Q: The target is a PDZ domain-containing protein from Ovalentaria, possibly just one domain of it: MERRGRAGLQPAGAGEGGGWVLVEARLQGGAPWGFTVQGGLEHGQPLIISKVEEGGKADSVERPLLAGDEIIIINGVELSGYRQEAIALIKGSFKTLQLTVRRFLSTYFSCHLVKSGENSSFL

The starting binder is a nanobody, numbered sequentially: QVKLEESGGGLVQAGGSLRLSCAASGSTDSIQSMGWFRQAPGKEREFVADIFLEINRTYYADSVKGRFTIYRDNYKNTVYLQMNSLKPEDTAVYYCNAVDAKEERQYWGQGTQVTVSS

This is the structural model for those sequences.
Amino acid sequence: MERRGRAGLQPAGAGEGGGWVLVEARLQGGAPWGFTVQGGLEHGQPLIISKVEEGGKADSVERPLLAGDEIIIINGVELSGYRQEAIALIKGSFKTLQLTVRRFLSTYFSCHLVKSGENSSFL
Amino acid sequence: QVKLEESGGGLVQAGGSLRLSCAASGSTDSIQSMGWFRQAPGKEREFVADIFLEINRTYYADSVKGRFTIYRDNYKNTVYLQMNSLKPEDTAVYYCNAVDAKEERQYWGQGTQVTVSS
């Protein structure tokens, strides 16, 4: 399938996964933003969105955030990777929060399936 | 249309070095990242490294971190993979990958063989 923006990027099979993409999300209206994070460089791990609240602000934008997304830029500030830095930037956001996340290309397909039956899935 | 041309593969002794190159040509304006995957006989293709071109941010598989370095040529839409301290387990066909995030499309090169002898 040549997904008009997506199908041409789909790998042939699960073991032949593709690369990653950056996705920008702009959330509005103030906290709560409707997502949770886990990991961070404090623990030698990437900072990953662990859950997106169904119907919350992170879920309700044109390009929703997804579980498994790695947060790399908040409000134009490229993160060092520490969770405390990211939390401070998010909490310092008043009416808008802009995120750039790194997303595995096949995560969208897997999260689409999860939305029909489960709330989170990581590949 | 984007075409990817790999070069730099070959036969090398364990502990040696090689540099792979991947040149992108065609409609490259919206290529967001370029990178490398590899596939050894009988195994599935695995991620090696990529670079997000605008922000110059790099990522590596754990198995190559500290030994391999990916970097880009500012003018030519060319990325390089410097492979140092090569091991027999690095033997594989290495594929260049380019991702056009705007069209959600990726491109693959034809692959270049890297063989590391003990």

Where does it sit?

A: Against target strand residues G18 to L22, I72, R102 and L105, plus loop residue E78, using its three CDR loops and some framework. All structures and outcomes here are computed, with no experimental backing.

Q: How do R57N, Y59L and V99T together change affinity?

A: They probably lower it sharply; no reliable pose emerges. In CDR2, R57 has a salt bridge to target E78 and Y59 lies against target R102, while CDR3's V99 meets target L105. Losing that charge and nonpolar surface may hurt, but the changes can't be separated.

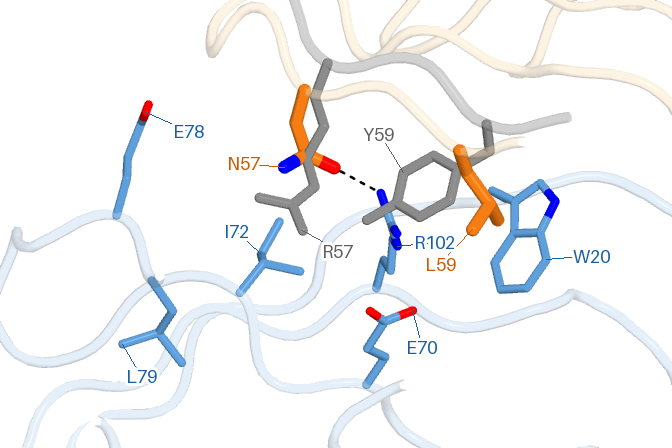
Y59L and R57N, old side chains gray and new ones orange, with target residues including E78 and R102 in blue. Each close-up shows one of several predicted models, with close polar atoms joined by dashes; only those that persist from model to model count as bonds in the text.

Q: Should R105K, in CDR3, go forward?

A: Yes; it is predicted to boost binding and becomes the running best. The arginine has no steady contact and the lysine only grazes target L105, so direct contacts explain little. The pose shifts, bringing binder Q106 against that leucine.

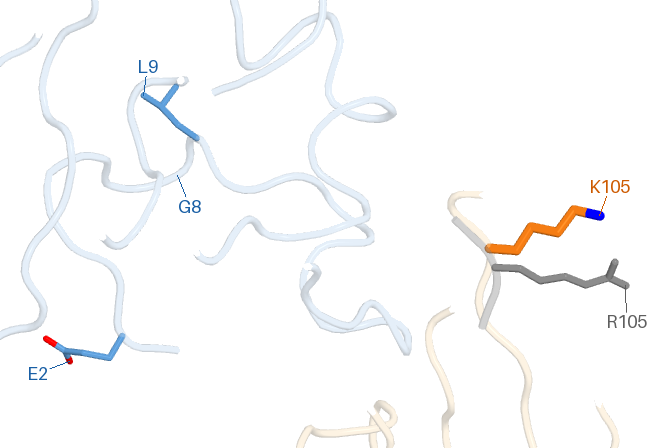
R105K with target E2, G8 and L9.

Q: What's the effect of S33N, F52I and V99A?

A: Positive, and strongly so in the prediction. The pose shifts, and CDR1's N33 hydrogen-bonds to target W20's backbone, where serine barely reached the residue. CDR2's I52 keeps only target L22 from phenylalanine's broad footprint, and A99 meets target V21 instead of L105. Framework F37 gains target F104. All three changes join the running best.

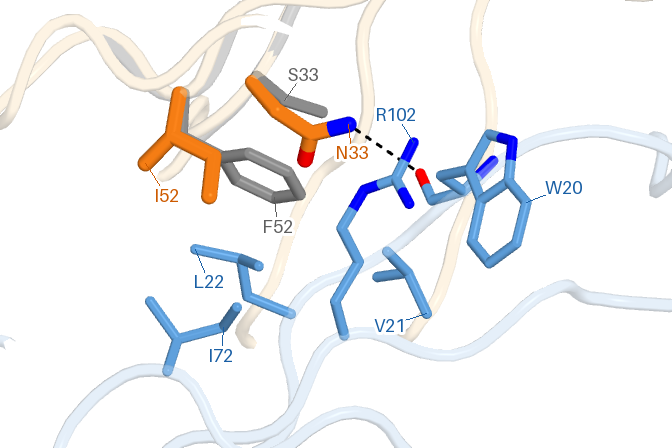
F52I and S33N, the old binder laid onto the new pose, with target W20, V21, L22, I72 and R102.

Q: What does Y59Q do to affinity?

A: It probably lowers it greatly. Y59 now hydrogen-bonds to target E70 and lies against both E70 and R102. Glutamine offers only a hydrogen bond to R102, and the shifted binder loses framework contacts with target G19, W20 and F104. Reaching E70 may help hold the pose.

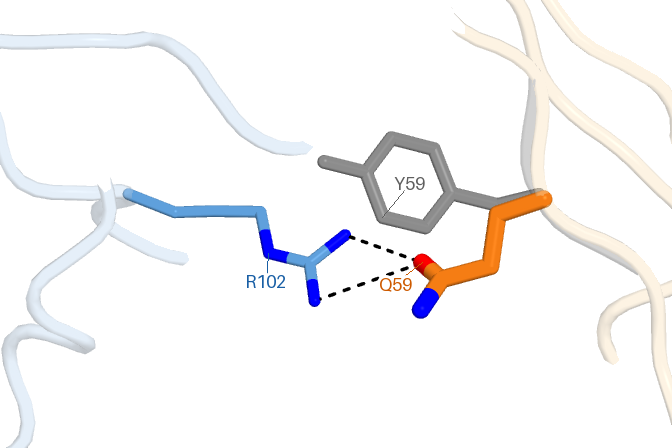
Y59Q, the old binder laid onto the new pose, with target R102.

Q: Are Y59F, A99F and D100E worth keeping?

A: No; modelled binding weakens. F59 touches target I72 and R102 but lacks the hydroxyl that bonds to E70. F99 still meets target V21, while E100 loses aspartate's faint touch there. The pose moves, and no change can be blamed alone.

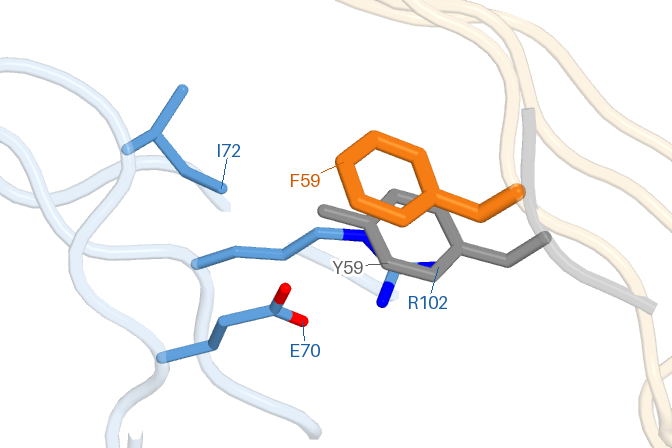
Y59F with target E70, I72 and R102.

Q: And the effect of K102Q, in CDR3?

A: Neutral, by prediction. Both side chains merely brush target R63, so this charge seems to matter little. The running best stays.

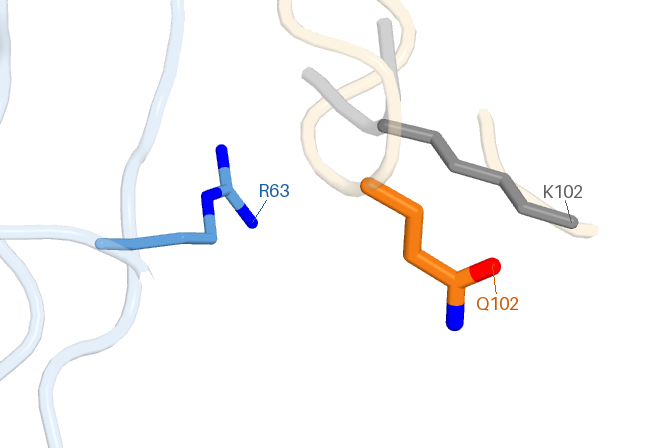
K102Q with target R63.

Q: How do D50L, K102M and Y107K affect affinity?

A: They probably cut it severely, leaving no dependable pose. CDR2's D50 forms a salt bridge with target R102, which leucine cannot do. That is the likeliest cause, since binder K102 and Y107 only graze target R63 and G13, but it isn't isolated.

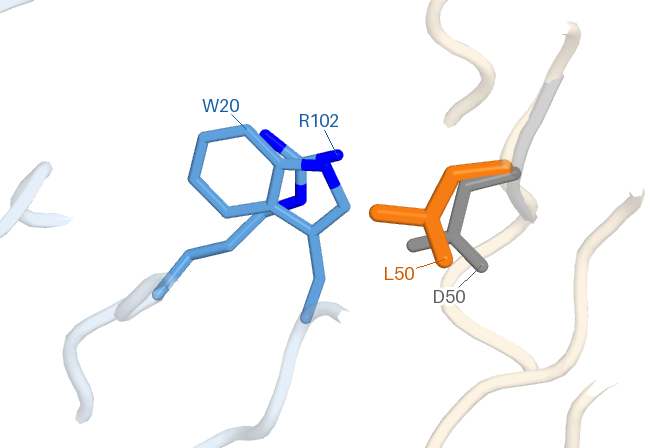
D50L, the variant laid onto the earlier pose, with target W20 and R102.

Q: Should Y59W be adopted?

A: No; it is expected to undermine binding. Tryptophan rests against target W20 and R102 but gives up E70. The pose shifts and binder D50's salt bridge breaks, so extra aromatic surface seems a poor trade for these polar contacts.

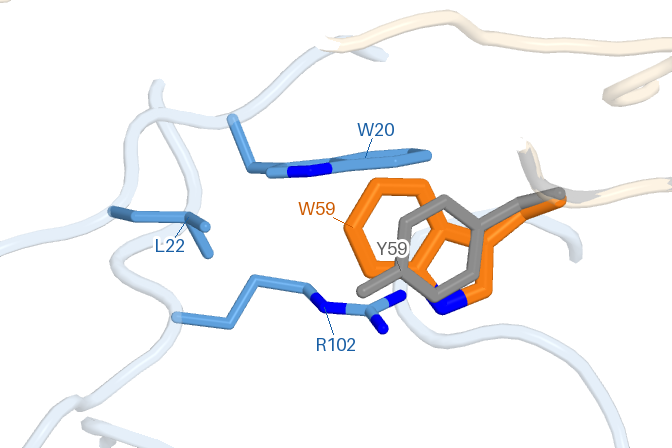
Y59W, the old binder laid onto the new pose, with target W20, L22 and R102.

Q: What about Y59K, D100R and Y107L?

A: Neutral, as modelled, so the running best stands. K59 replaces tyrosine's hydrogen bond with a salt bridge to target E70 and lies against W20 and R102. Keeping E70 may offset the like charge near R102. Binder positions 100 and 107 lose only faint contacts.

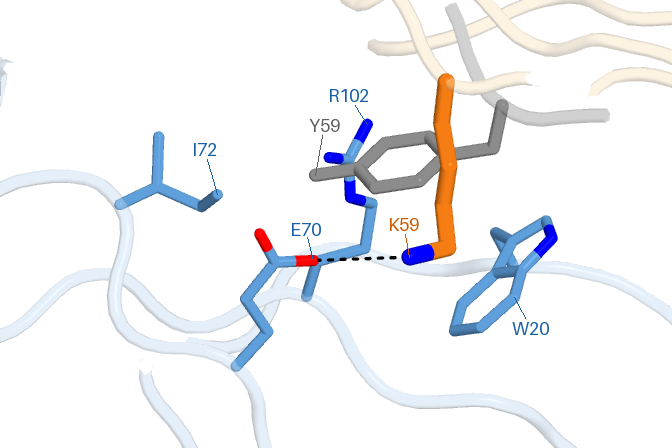
Y59K with target W20, E70, I72 and R102.

Q: How does D50Q change affinity?

A: It probably lowers it a great deal. Uncharged glutamine settles against target W20 instead of pairing with R102, and binder R57 loses target I72 and L79. This single change suggests the acid at 50 is an anchor.

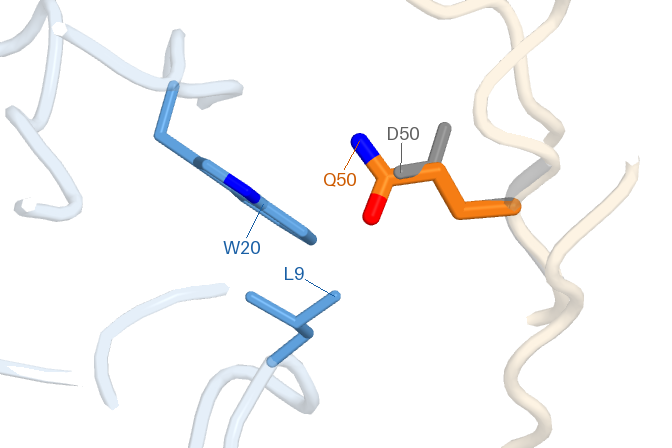
D50Q, the old binder laid onto the new pose, with target L9 and W20.

Q: Should I52Y, I55L and D100S go into the design?

A: No; predicted binding falls steeply. Y52 keeps target L22 and adds a hydrogen bond to R102, CDR2's L55 adds target I73 to its E78 contact, and S100 loses a faint touch on V21. But binder R57's salt bridge, which in the running best goes to target E70, disappears, perhaps outweighing the gains.

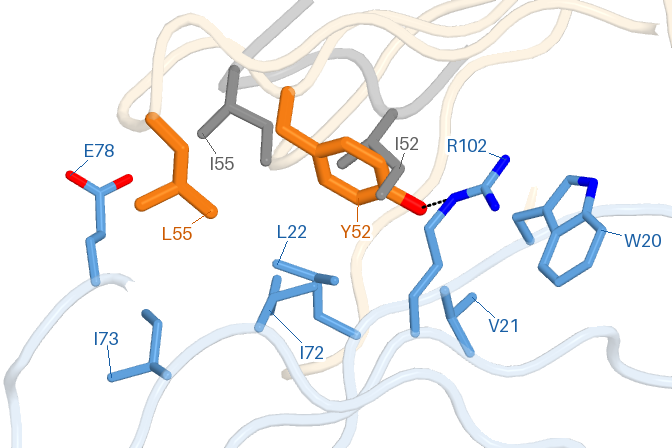
I52Y and I55L with target residues including L22, I73, E78 and R102.

Q: What's the effect of I52F alone?

A: Strongly negative in the prediction. The restored phenylalanine reaches target I72 and R102 as well as L22, yet binder R57 again loses E70. A ring here seems to disturb its neighbors, suggesting that F52I contributed to the earlier gain.

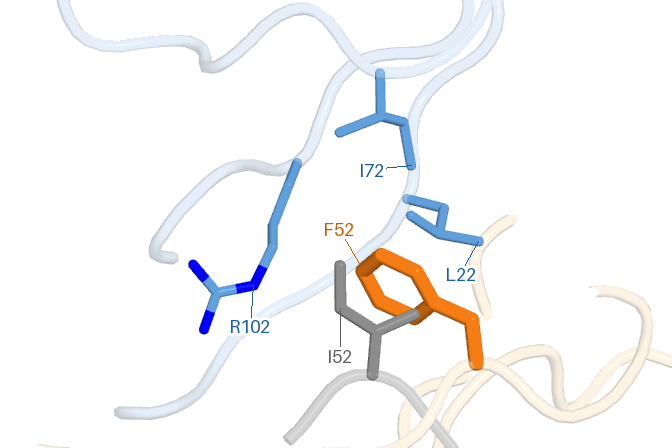
I52F with target L22, I72 and R102.

Q: What do K105Y, Q106I and Y107I do to affinity?

A: They probably lower it. Binder Q106 lies along target G17 and G19 and hydrogen-bonds to W20's backbone; isoleucine touches G19 and V21 but has no polar group for that bond. Binder positions 105 and 107 have little contact either way. The pose shifts and framework W108 leaves target G18, with the cause unresolved among the changes.

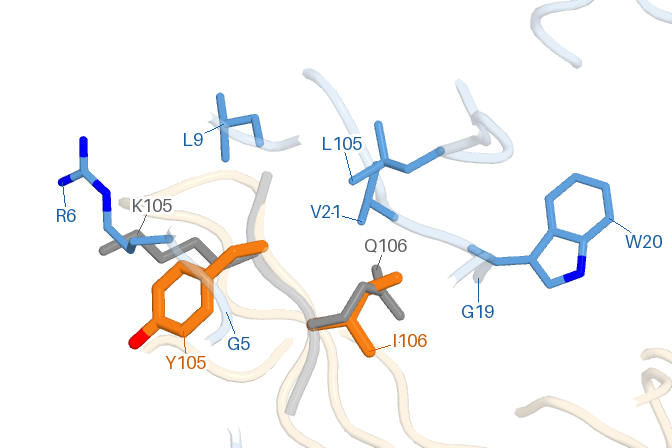
Q106I and K105Y, the old binder laid onto the new pose, with target residues including L9, G19, W20 and V21.

Q: Should N33V be included?

A: It's optional; computed binding is about the same, and N33 stays. Valine trades the hydrogen bond to target W20's backbone for contact with L22, while binder Q106 moves its backbone bond from W20 to G19. Either polar or nonpolar contact seems workable at 33.

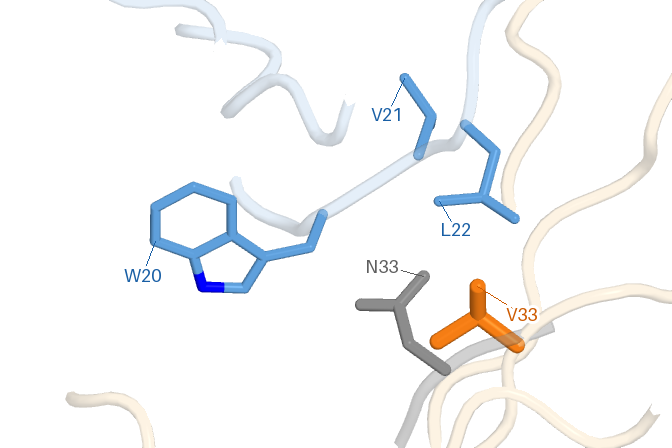
N33V with target W20, V21 and L22.

Q: And A99V?

A: Negative, by a large predicted margin. Both residues meet target V21, but the pose shifts, binder A101 loses its backbone bond to target R63, and Q106 switches to G19. Neutral variants share these differences in bonding, so they don't fully explain it. Branched valine may simply be too bulky here.

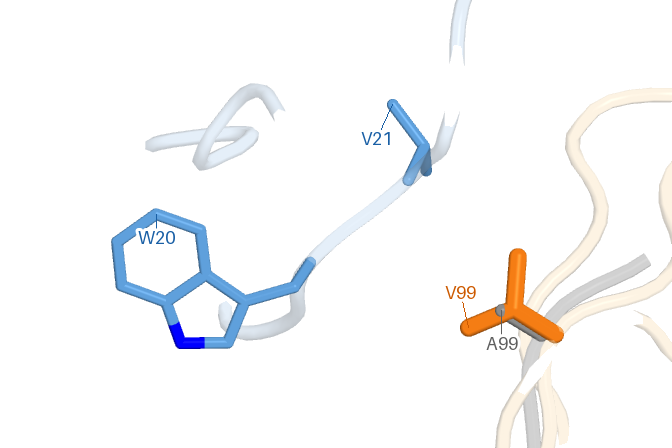
A99V, the old binder laid onto the new pose, with target W20 and V21.

Q: How do Q32N, N33S and I52F change affinity?

A: They probably reduce it sharply. In CDR1, N32 swaps packing on target L22 for a bond to its backbone, and S33 keeps the bond to W20. F52 spreads over target W20, V21, L22 and R102, the pose moves, and binder R57 loses E70. Since I52F hurts alone, it may account for the drop.

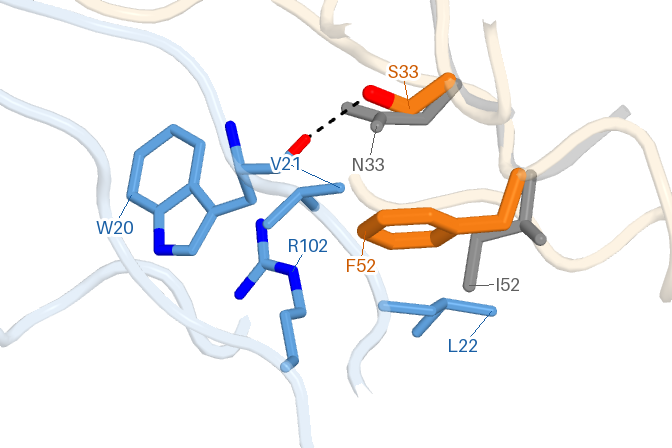
I52F and N33S, the old binder laid onto the new pose, with target W20, V21, L22 and R102.

Q: Should A101Y, E104L and Y107W, all in CDR3, go forward?

A: No; predicted binding is far worse, with no credible pose. Binder E104 forms salt bridges with target R63 and R103, which leucine cannot. A101 sits against target L22, where tyrosine may not fit, while Y107 only grazes G13. Their separate effects are unknown.

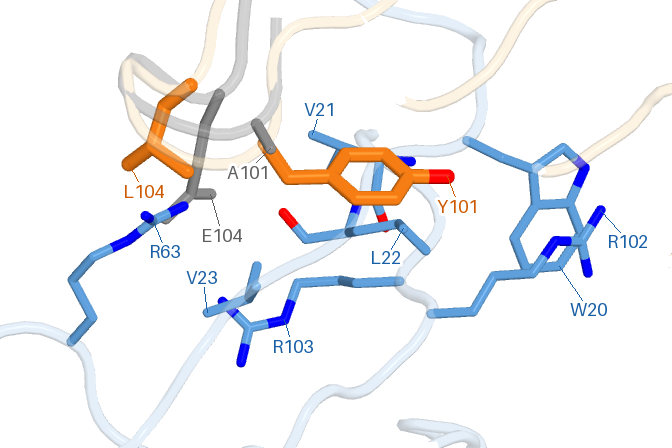
E104L and A101Y, the variant laid onto the earlier pose, with target residues including L22, R63 and R103.

Q: Which design is best overall?

A: The one carrying S33N, F52I, V99A and R105K, with a confidently modelled interface and predicted binding far better than the start: QVKLEESGGGLVQAGGSLRLSCAASGSTDSIQNMGWFRQAPGKEREFVADIILEINRTYYADSVKGRFTIYRDNYKNTVYLQMNSLKPEDTAVYYCNAADAKEEKQYWGQGTQVTVSS

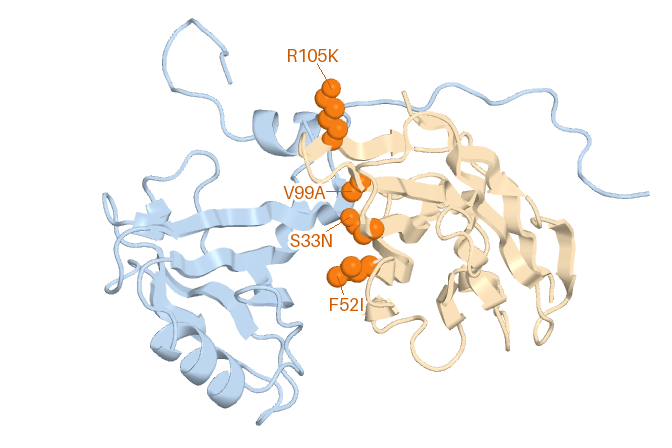
The final complex, target pale blue and binder pale orange, with side chains that differ from the start as orange spheres.

Q: What does this target want from a binder?

A: The predictions favor compact side chains against its V21 and L22: alanine at binder 99 and isoleucine at 52. Binder F37, F47, Q106 and W108 cover the target's G17 to W20 stretch, with Q106 bonding to its backbone.

Around that, they favor matched charges: binder D50 for target R102, R57 for E70 and, on less direct evidence, E104 for R63 and R103. Binder 59 does best reaching E70, with tyrosine or perhaps lysine. Positions 33 and 102 look tolerant.

They disfavor rings at 52, more bulk at 99 and removing the acid at 50. Added contacts tend not to pay when they cost a salt bridge.